Client: This site on a Thomasclavelia phosphatase puts clustered aspartates beside lysines, polar groups and exposed hydrophobic side chains. How does a minibinder accommodate that mixture?

The target is: MKTIYLFLDVDGVLNNQKIIQETKKMQVIDEQNLINLNKLIKIIKKEDNCSIILNSSWQLVNENIDILKSYLNKYDLRIDDYLKIDNQKNKGELIIEYCNKHQISSLDILVIDDGMIREIKDRLIKCDFNHGFTEVELQKAIKLLKM

The starting binder is: MVKSKNLEKTVYEFVPETEVLVLYPWKQEFVIKEKYDISGLVDFLEKQENVAFSAQLFTDDDGEKWWLIKVFFLGNN

A model of the two together, with the target as the first chain:
Amino acid sequence: MKTIYLFLDVDGVLNNQKIIQETKKMQVIDEQNLINLNKLIKIIKKEDNCSIILNSSWQLVNENIDILKSYLNKYDLRIDDYLKIDNQKNKGELIIEYCNKHQISSLDILVIDDGMIREIKDRLIKCDFNHGFTEVELQKAIKLLKM
Amino acid sequence: MVKSKNLEKTVYEFVPETEVLVLYPWKQEFVIKEKYDISGLVDFLEKQENVAFSAQLFTDDDGEKWWLIKVFFLGNN
């Protein structure tokens, strides 16, 4: 049984332009985006372990992390680790560094982000900020896991 | 109204470029030490109908306090 490492963004993945416009809040979670993420994690856990590694500026602010954790707890999800933010490195460099440090194969990762992350594009499920993590992205992630 | 391509330059009109750290260029996220007065930047962003933004304080591992500024561009009406 292997571990799949899921590098998870928040903004534009677990929230989106519509809910931000409707609430006029930046620190908001769209529960439908989260439901779709939970479906993915349940699919992974049928055969493998799943480790959630947060890669988001939400991690800088304790209040934001508390909000995120309260939503994740509804689905018995937890954040297993955090990528340390380094303003001299982009997200791709941070992910590669984490994988090298922990001896993680690039075939064992999945990255969910609304930005293009060129260094790991083969493992990237790129969300559209307008909608976040939808059923479309869920199906792309399932397909990528089977490869 | 501010455009996403001009946001970084606009931030520098309020806070010296050397004191602004850009976290994720495509998301327009900035960190600025607490000691710098960001009230002008906040007032400017509050007037922009095409953005949602937040300004939050956080403390790093060394005890230094920072503003985290996030700007998301919204659709035009």

Consultant: It has to weigh charge pairing and hydrogen bonding against nonpolar packing. The structures and outcomes here are computed, not measured. Initially, the binder's strands bring K27 to target D9 and D114, Q56 to target Q27 and N64, and F58 to target L60 and V61. Each step swaps binder residues in the template, the best design so far.

Client: What happens with A52M in strand 3 and F72M in strand 4?

Consultant: The pair scores above the start and becomes the template. Alanine hardly reaches the target, whereas M52 lies against its I20, Q21, K24 and M26. M72 keeps the phenylalanine's contacts with target I20, M26 and F129, trading D11 for Q17. Flexible methionines plausibly fill this largely nonpolar patch, though neither swap is isolated.

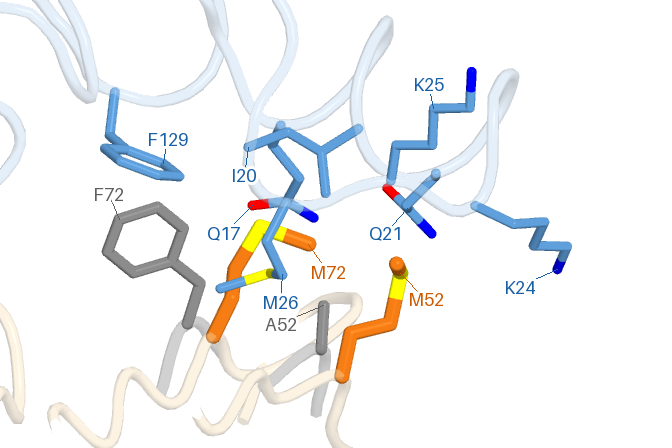
F72M and A52M near target I20, M26 and F129, with old side chains gray, new ones orange and target residues blue. Here and below, any dashes link polar atoms that lie close in one sampled model; the text goes by what most predictions agree on, which may be fewer bonds.

Client: How about W26H in a loop, with L68V in strand 4?

Consultant: That is predicted to destabilize the complex, so the template stays. H26 hydrogen-bonds to target D114 but gives up tryptophan's packing on K91 and G115. V68 meets target L60, where leucine only grazed S57 and V61. The new bond may not repay the loss of a broad ring.

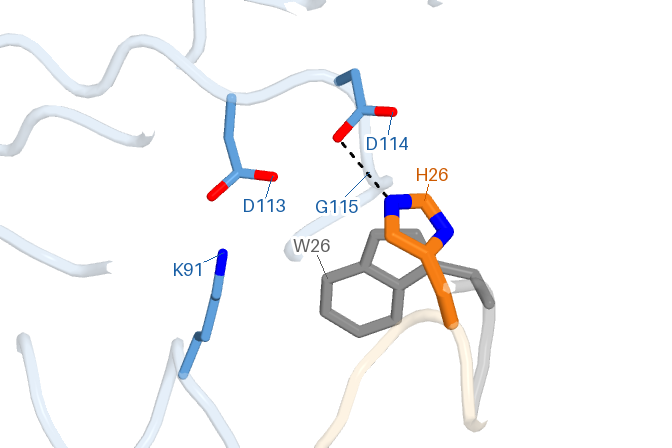
W26H with target K91, D113, D114 and G115.

Client: And L57A with F73M, in strands 3 and 4?

Consultant: They score level with the template and are not kept. Either side chain at binder position 57 only brushes target V61, and M73 loses a faint contact with target Q17. Both positions seem peripheral.

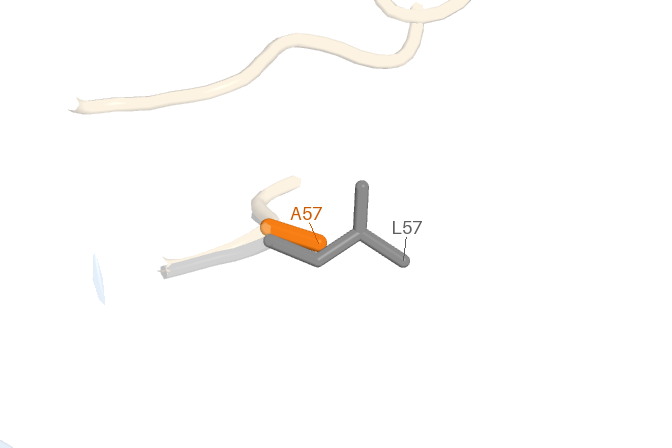
L57A, with no target residue close enough to draw.

Client: What does F30Y in strand 2 do alone?

Consultant: It is superior by the score and joins the template. Neither ring has a steady target contact. Elsewhere, binder Y24 gains a hydrogen bond to the backbone of target S57, and binder W26 packs against D114. The added hydroxyl may act indirectly, but its own contacts offer no explanation.

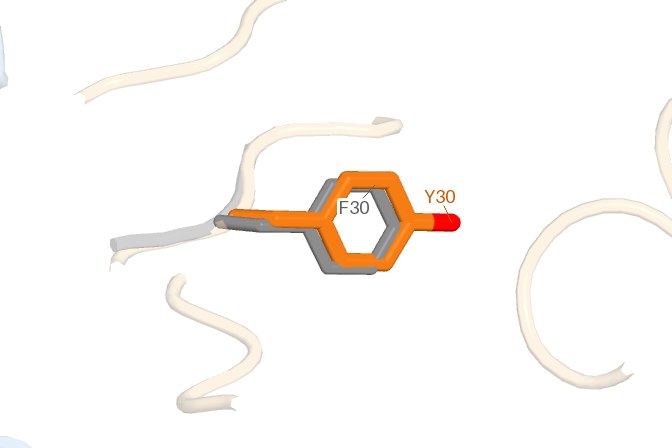
F30Y, with no target residue near enough to show.

Client: Suppose we combine L21Y in strand 1, W26M and L57I.

Consultant: The combination scores below the template and is dropped. Y21 rests on target N87 as leucine did, and I57 still just skims target V61. The methionine, however, has no steady contact, whereas tryptophan covered target K91, D114 and G115 and hydrogen-bonded to D114. Losing that ring is the likeliest cost.

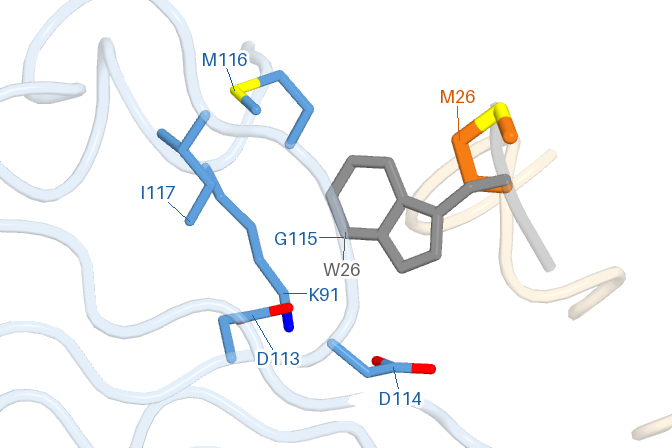
W26M amid target K91, D113, D114 and G115.

Client: What about Y24V in strand 1 with Q56I in strand 3?

Consultant: These are predicted to be severely damaging, and neither is retained. V24 loses the hydrogen bond to the target's S57 backbone and most of its contact with K91. I56 still packs against target Q27 and V61, but cannot reproduce glutamine's hydrogen bonds to Q27 and N64. Stripping away these polar links probably explains the drop.

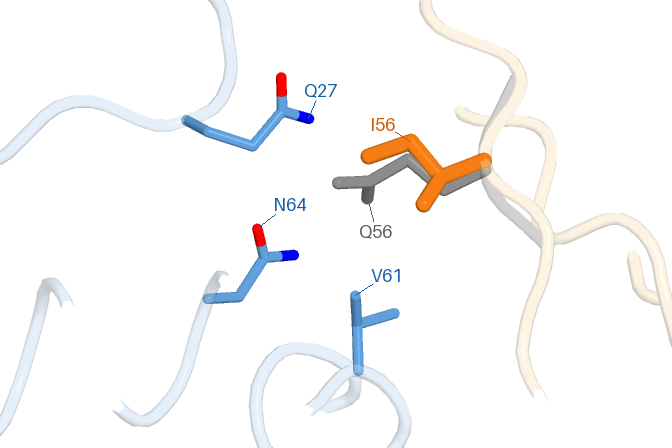
Q56I beside target Q27, V61 and N64.

Client: How do F58M in strand 3 and M72R fare?

Consultant: They are inferior by the score, leaving the template unchanged. M58 holds target L60 but releases V61. R72 forms a salt bridge with target D11 and keeps M26 and F129, while losing Q17 and I20. The charge pair apparently fails to offset the reduced packing.

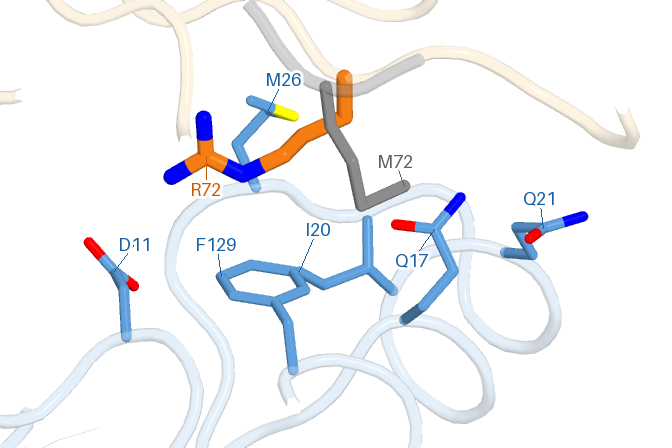
M72R with target D11, Q17, I20, M26 and F129.

Client: What comes of L23N, K27R and K70V, in strands 1, 2 and 4?

Consultant: Together they are predicted to stabilize the complex, and all enter the template. R27 preserves lysine's salt bridges to target D9 and D114 and its hydrogen bond to the D11 backbone, adding packing on D11, though it sits near the positive K91. V70 exchanges a salt bridge with target D11 and a hydrogen bond to S57 for nonpolar contact with M26. N23 loses leucine's marginal contacts.

Client: Does anything else shift?

Consultant: Binder E19 gains a hydrogen bond to target N87 and binder L21 reaches I85, while binder Y24 and W26 leave K91. The interface seems to resettle, and no single swap can take the credit.

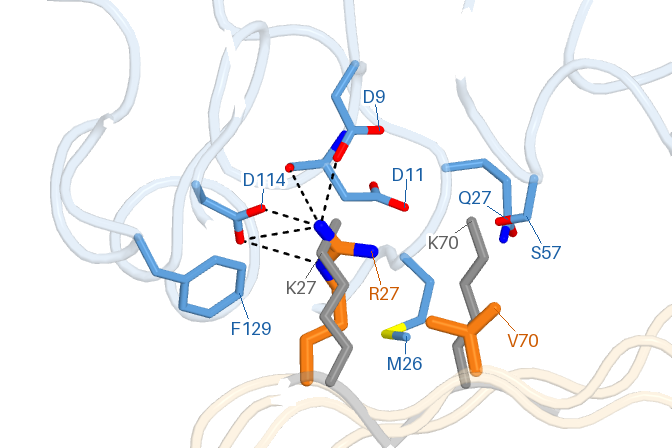
K27R and K70V with target D9, D11, M26, S57 and D114.

Client: Take M52F and F53W in strand 3, with L74E in a loop.

Consultant: They are predicted to be tolerated, without gain, so the template stands. F52 retains target I20 and K24, replacing K25 and M26 with Q21. W53 stays barely in reach of target M26, and E74 loosens leucine's contact with target Q21. This edge appears adaptable.

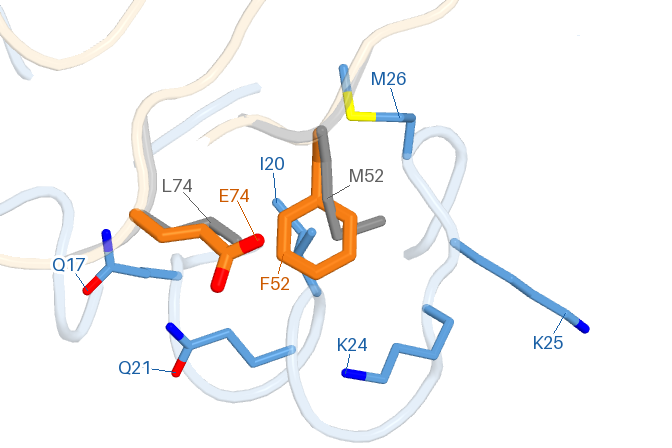
M52F and L74E near target Q17, I20, Q21 and K24.

Client: What if we make F58N and L68A?

Consultant: The result scores below the template and is set aside. N58 still touches target L60 and V61, but a small polar amide is probably a poorer partner for them than a phenyl ring. A68 loses leucine's packing on target S57. Either swap could be responsible.

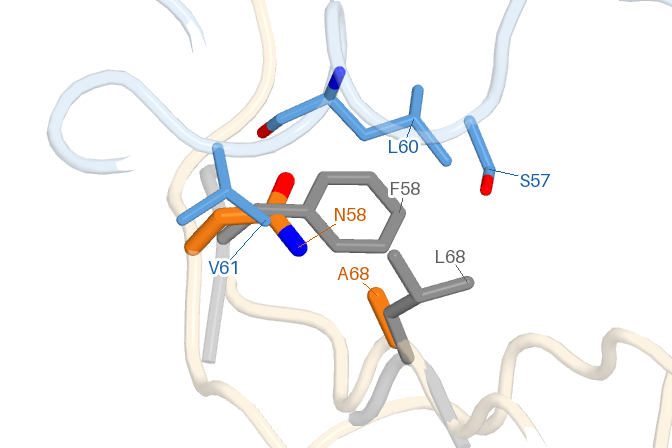
F58N and L68A facing target S57, L60 and V61.

Client: And Y24M with the loop swaps D61F and G75E?

Consultant: The score hardly moves, and the template is retained. Tyrosine in this template hydrogen-bonds to target D113 and packs on D114 and G115; M24 keeps only G115. F61, like the aspartate, has no stable contact. E75 preserves a backbone hydrogen bond to target Q17 and adds a bond to N130. Gains may balance losses, or the tyrosine may be dispensable.

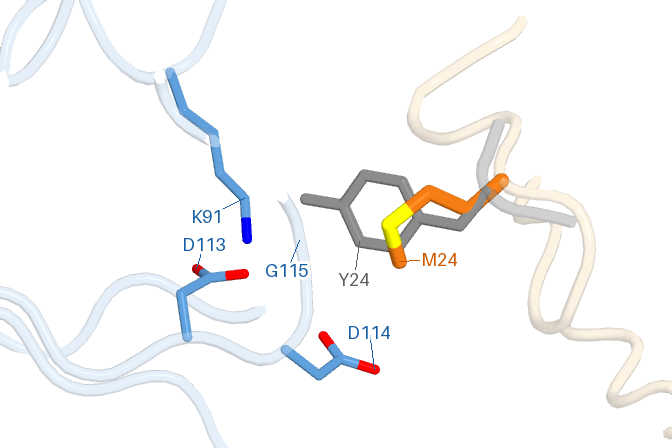
Y24M alongside target K91, D113, D114 and G115.

Client: How does L57I do when paired with L74K?

Consultant: It is predicted to be neutral, and we keep neither. I57 remains at the fringe of target V61. K74 only grazes target Q17 and Q21, where leucine packed on Q21, and binder G75 loses its bond to Q17. With either charge tolerated at position 74, that packing seems minor.

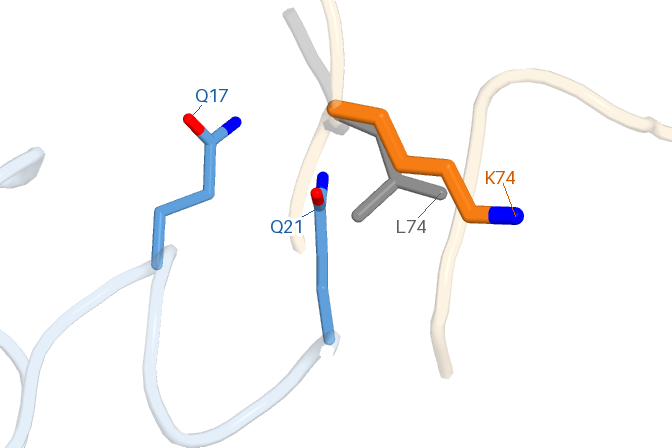
L74K near target Q17 and Q21.

Client: What about E13D in the helix, Y30F and M72Q?

Consultant: This set ties with the template and is not adopted. Binder positions 13 and 30 lack steady target contacts before and after. Q72 keeps target I20 and M26 and hydrogen-bonds to Q17, perhaps compensating for lost packing on D11 and F129. Undoing the earlier F30Y has no evident cost in this company, so its benefit may depend on context.

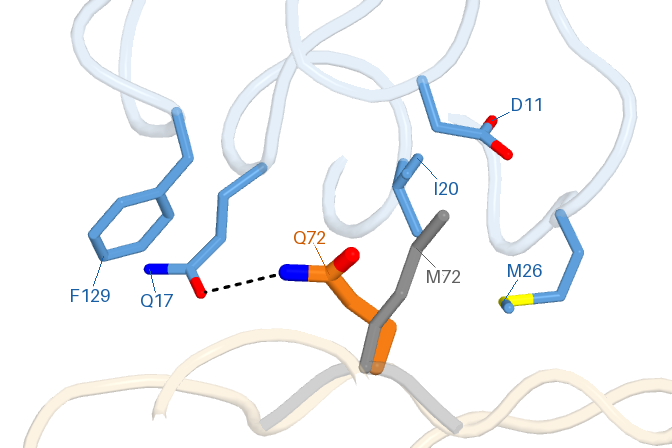
M72Q with target D11, Q17, I20, M26 and F129.

Client: What is the verdict on R27I with G75F?

Consultant: They are predicted to be tolerated, with no advantage to carry forward. I27 gives up the salt bridges to target D9 and D114, packing on D11 and F129 instead, and no longer puts a positive charge near K91. F75 trades its backbone hydrogen bond for packing on target Q17 and N130. Salt bridges carry a cost in displaced water, which may be why packing can substitute here.

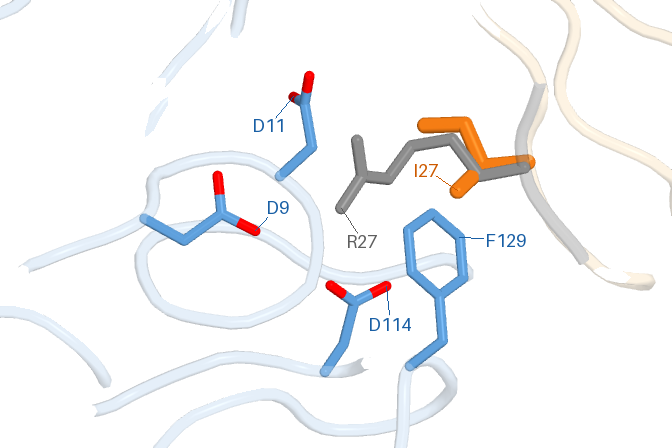
R27I among target D9, D11, D114 and F129.

Client: Consider E29Y in strand 2, with Q56T and L68T.

Consultant: That design is far inferior by the score and is discarded. Y29 hydrogen-bonds to target D11 and packs on S57, replacing glutamate's bond to S57. T56 keeps target V61 but loses the bonds to Q27 and N64, while T68 leaves S57. Binder S54 also loses its bond to target Q27. As with isoleucine, a shorter, branched residue at 56 accompanies a large drop, suggesting that glutamine's reach and amide matter.

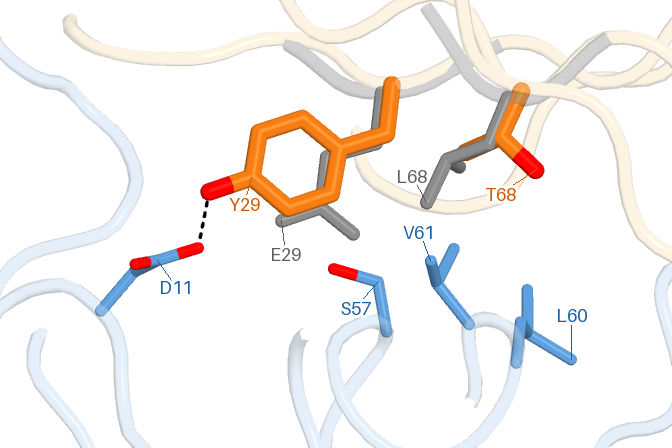
E29Y and L68T with target D11, S57, L60 and V61.

Client: How about E29K, F53M and F73I?

Consultant: They are predicted to be damaging, so the template holds. K29 turns a like-charge encounter with target D11 into a salt bridge and still bonds to S57. M53 barely meets target M26, as before, and I73 loses faint contacts with target Q17 and F129. These local changes don't explain the decline, although binder Q56 does lose its bond to target Q27.

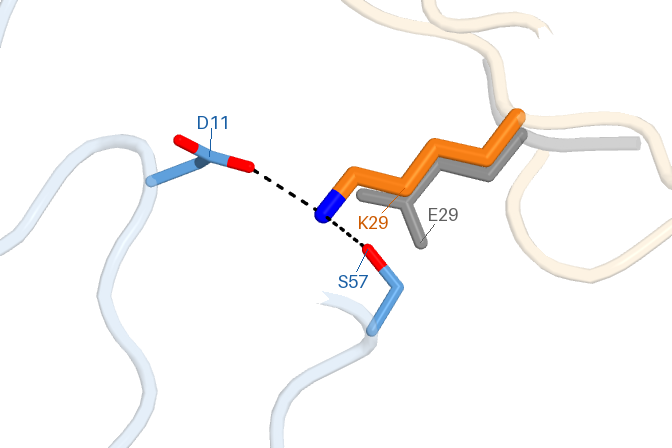
E29K beside target D11 and S57.

Client: What happens when M52V accompanies M72Q?

Consultant: The pair scores on a par with the template, which stays. Although smaller, V52 keeps methionine's contacts with target I20, K24, K25 and M26. Q72 again exchanges packing on target D11 and F129 for a hydrogen bond to Q17. Neither position appears to require methionine.

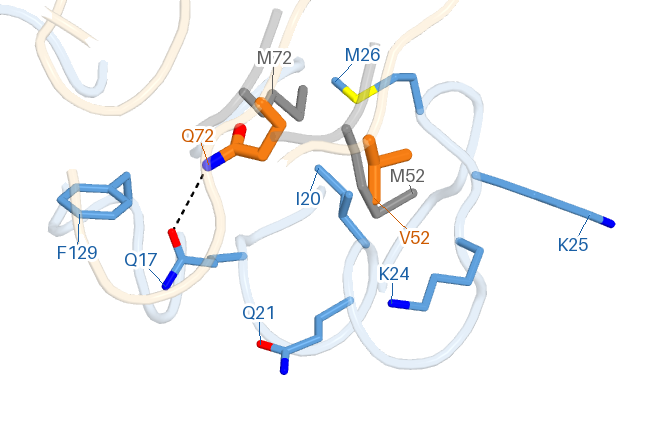
M52V and M72Q near target Q17, I20, K24, M26 and F129.

Client: And W26Q with L68Y?

Consultant: They are predicted to destabilize the complex and are left out. Q26 keeps target F129 but loses tryptophan's hydrogen bond and packing with D114. Y68 extends from target S57 to L60 and V61. That wider coverage may not compensate for the missing tryptophan, or the tyrosine may itself fit poorly.

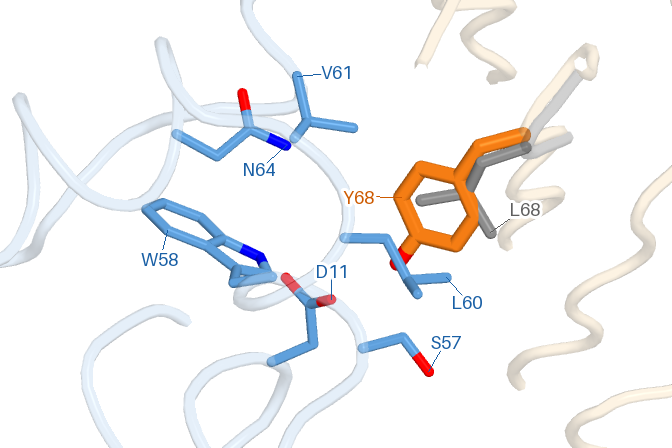
L68Y with target S57, L60, V61 and N64.

Client: Which design is best overall?

Consultant: The template carrying L23N, K27R, F30Y, A52M, K70V and F72M. It scores far above the start, with a confidently predicted interface, though real binding is unknown.

Its sequence is: MVKSKNLEKTVYEFVPETEVLVNYPWRQEYVIKEKYDISGLVDFLEKQENVMFSAQLFTDDDGEKWWLIVVMFLGNN

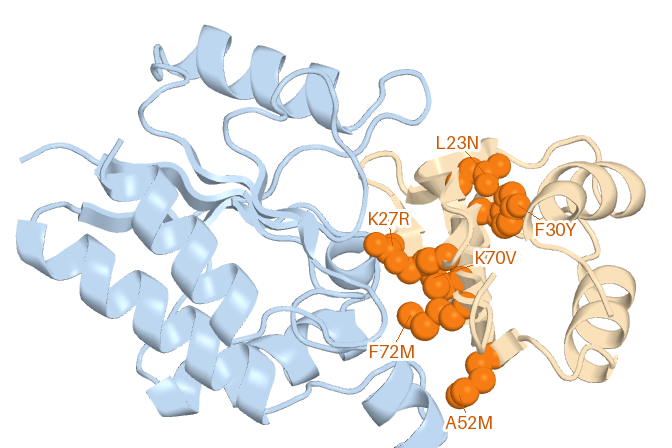
The final complex, with the target pale blue, the binder pale orange and side chains that differ from the start as orange spheres.

Client: So what does this target want from a binder?

Consultant: The predictions favor glutamine at binder position 56, bonding to target Q27 and N64 with S54 alongside; tryptophan at 26, against target D114 and F129; and phenylalanine at 58, over target L60 and V61. They also favor keeping binder L68 and E29 at target S57. Every replacement of Q56, W26, F58, L68 or E29 scores lower, but always alongside other swaps, so their individual importance is inferred.

Around target I20 and M26, the models favor uncharged packing: methionine, valine or phenylalanine at binder position 52, valine at 70, and methionine or glutamine at 72. Arginine at binder position 27 suits the target's aspartates, though isoleucine is tolerated together with G75F. They argue against short, branched side chains at 56, smaller residues at 26, and pursuing salt bridges to target D11 from 29 or 72.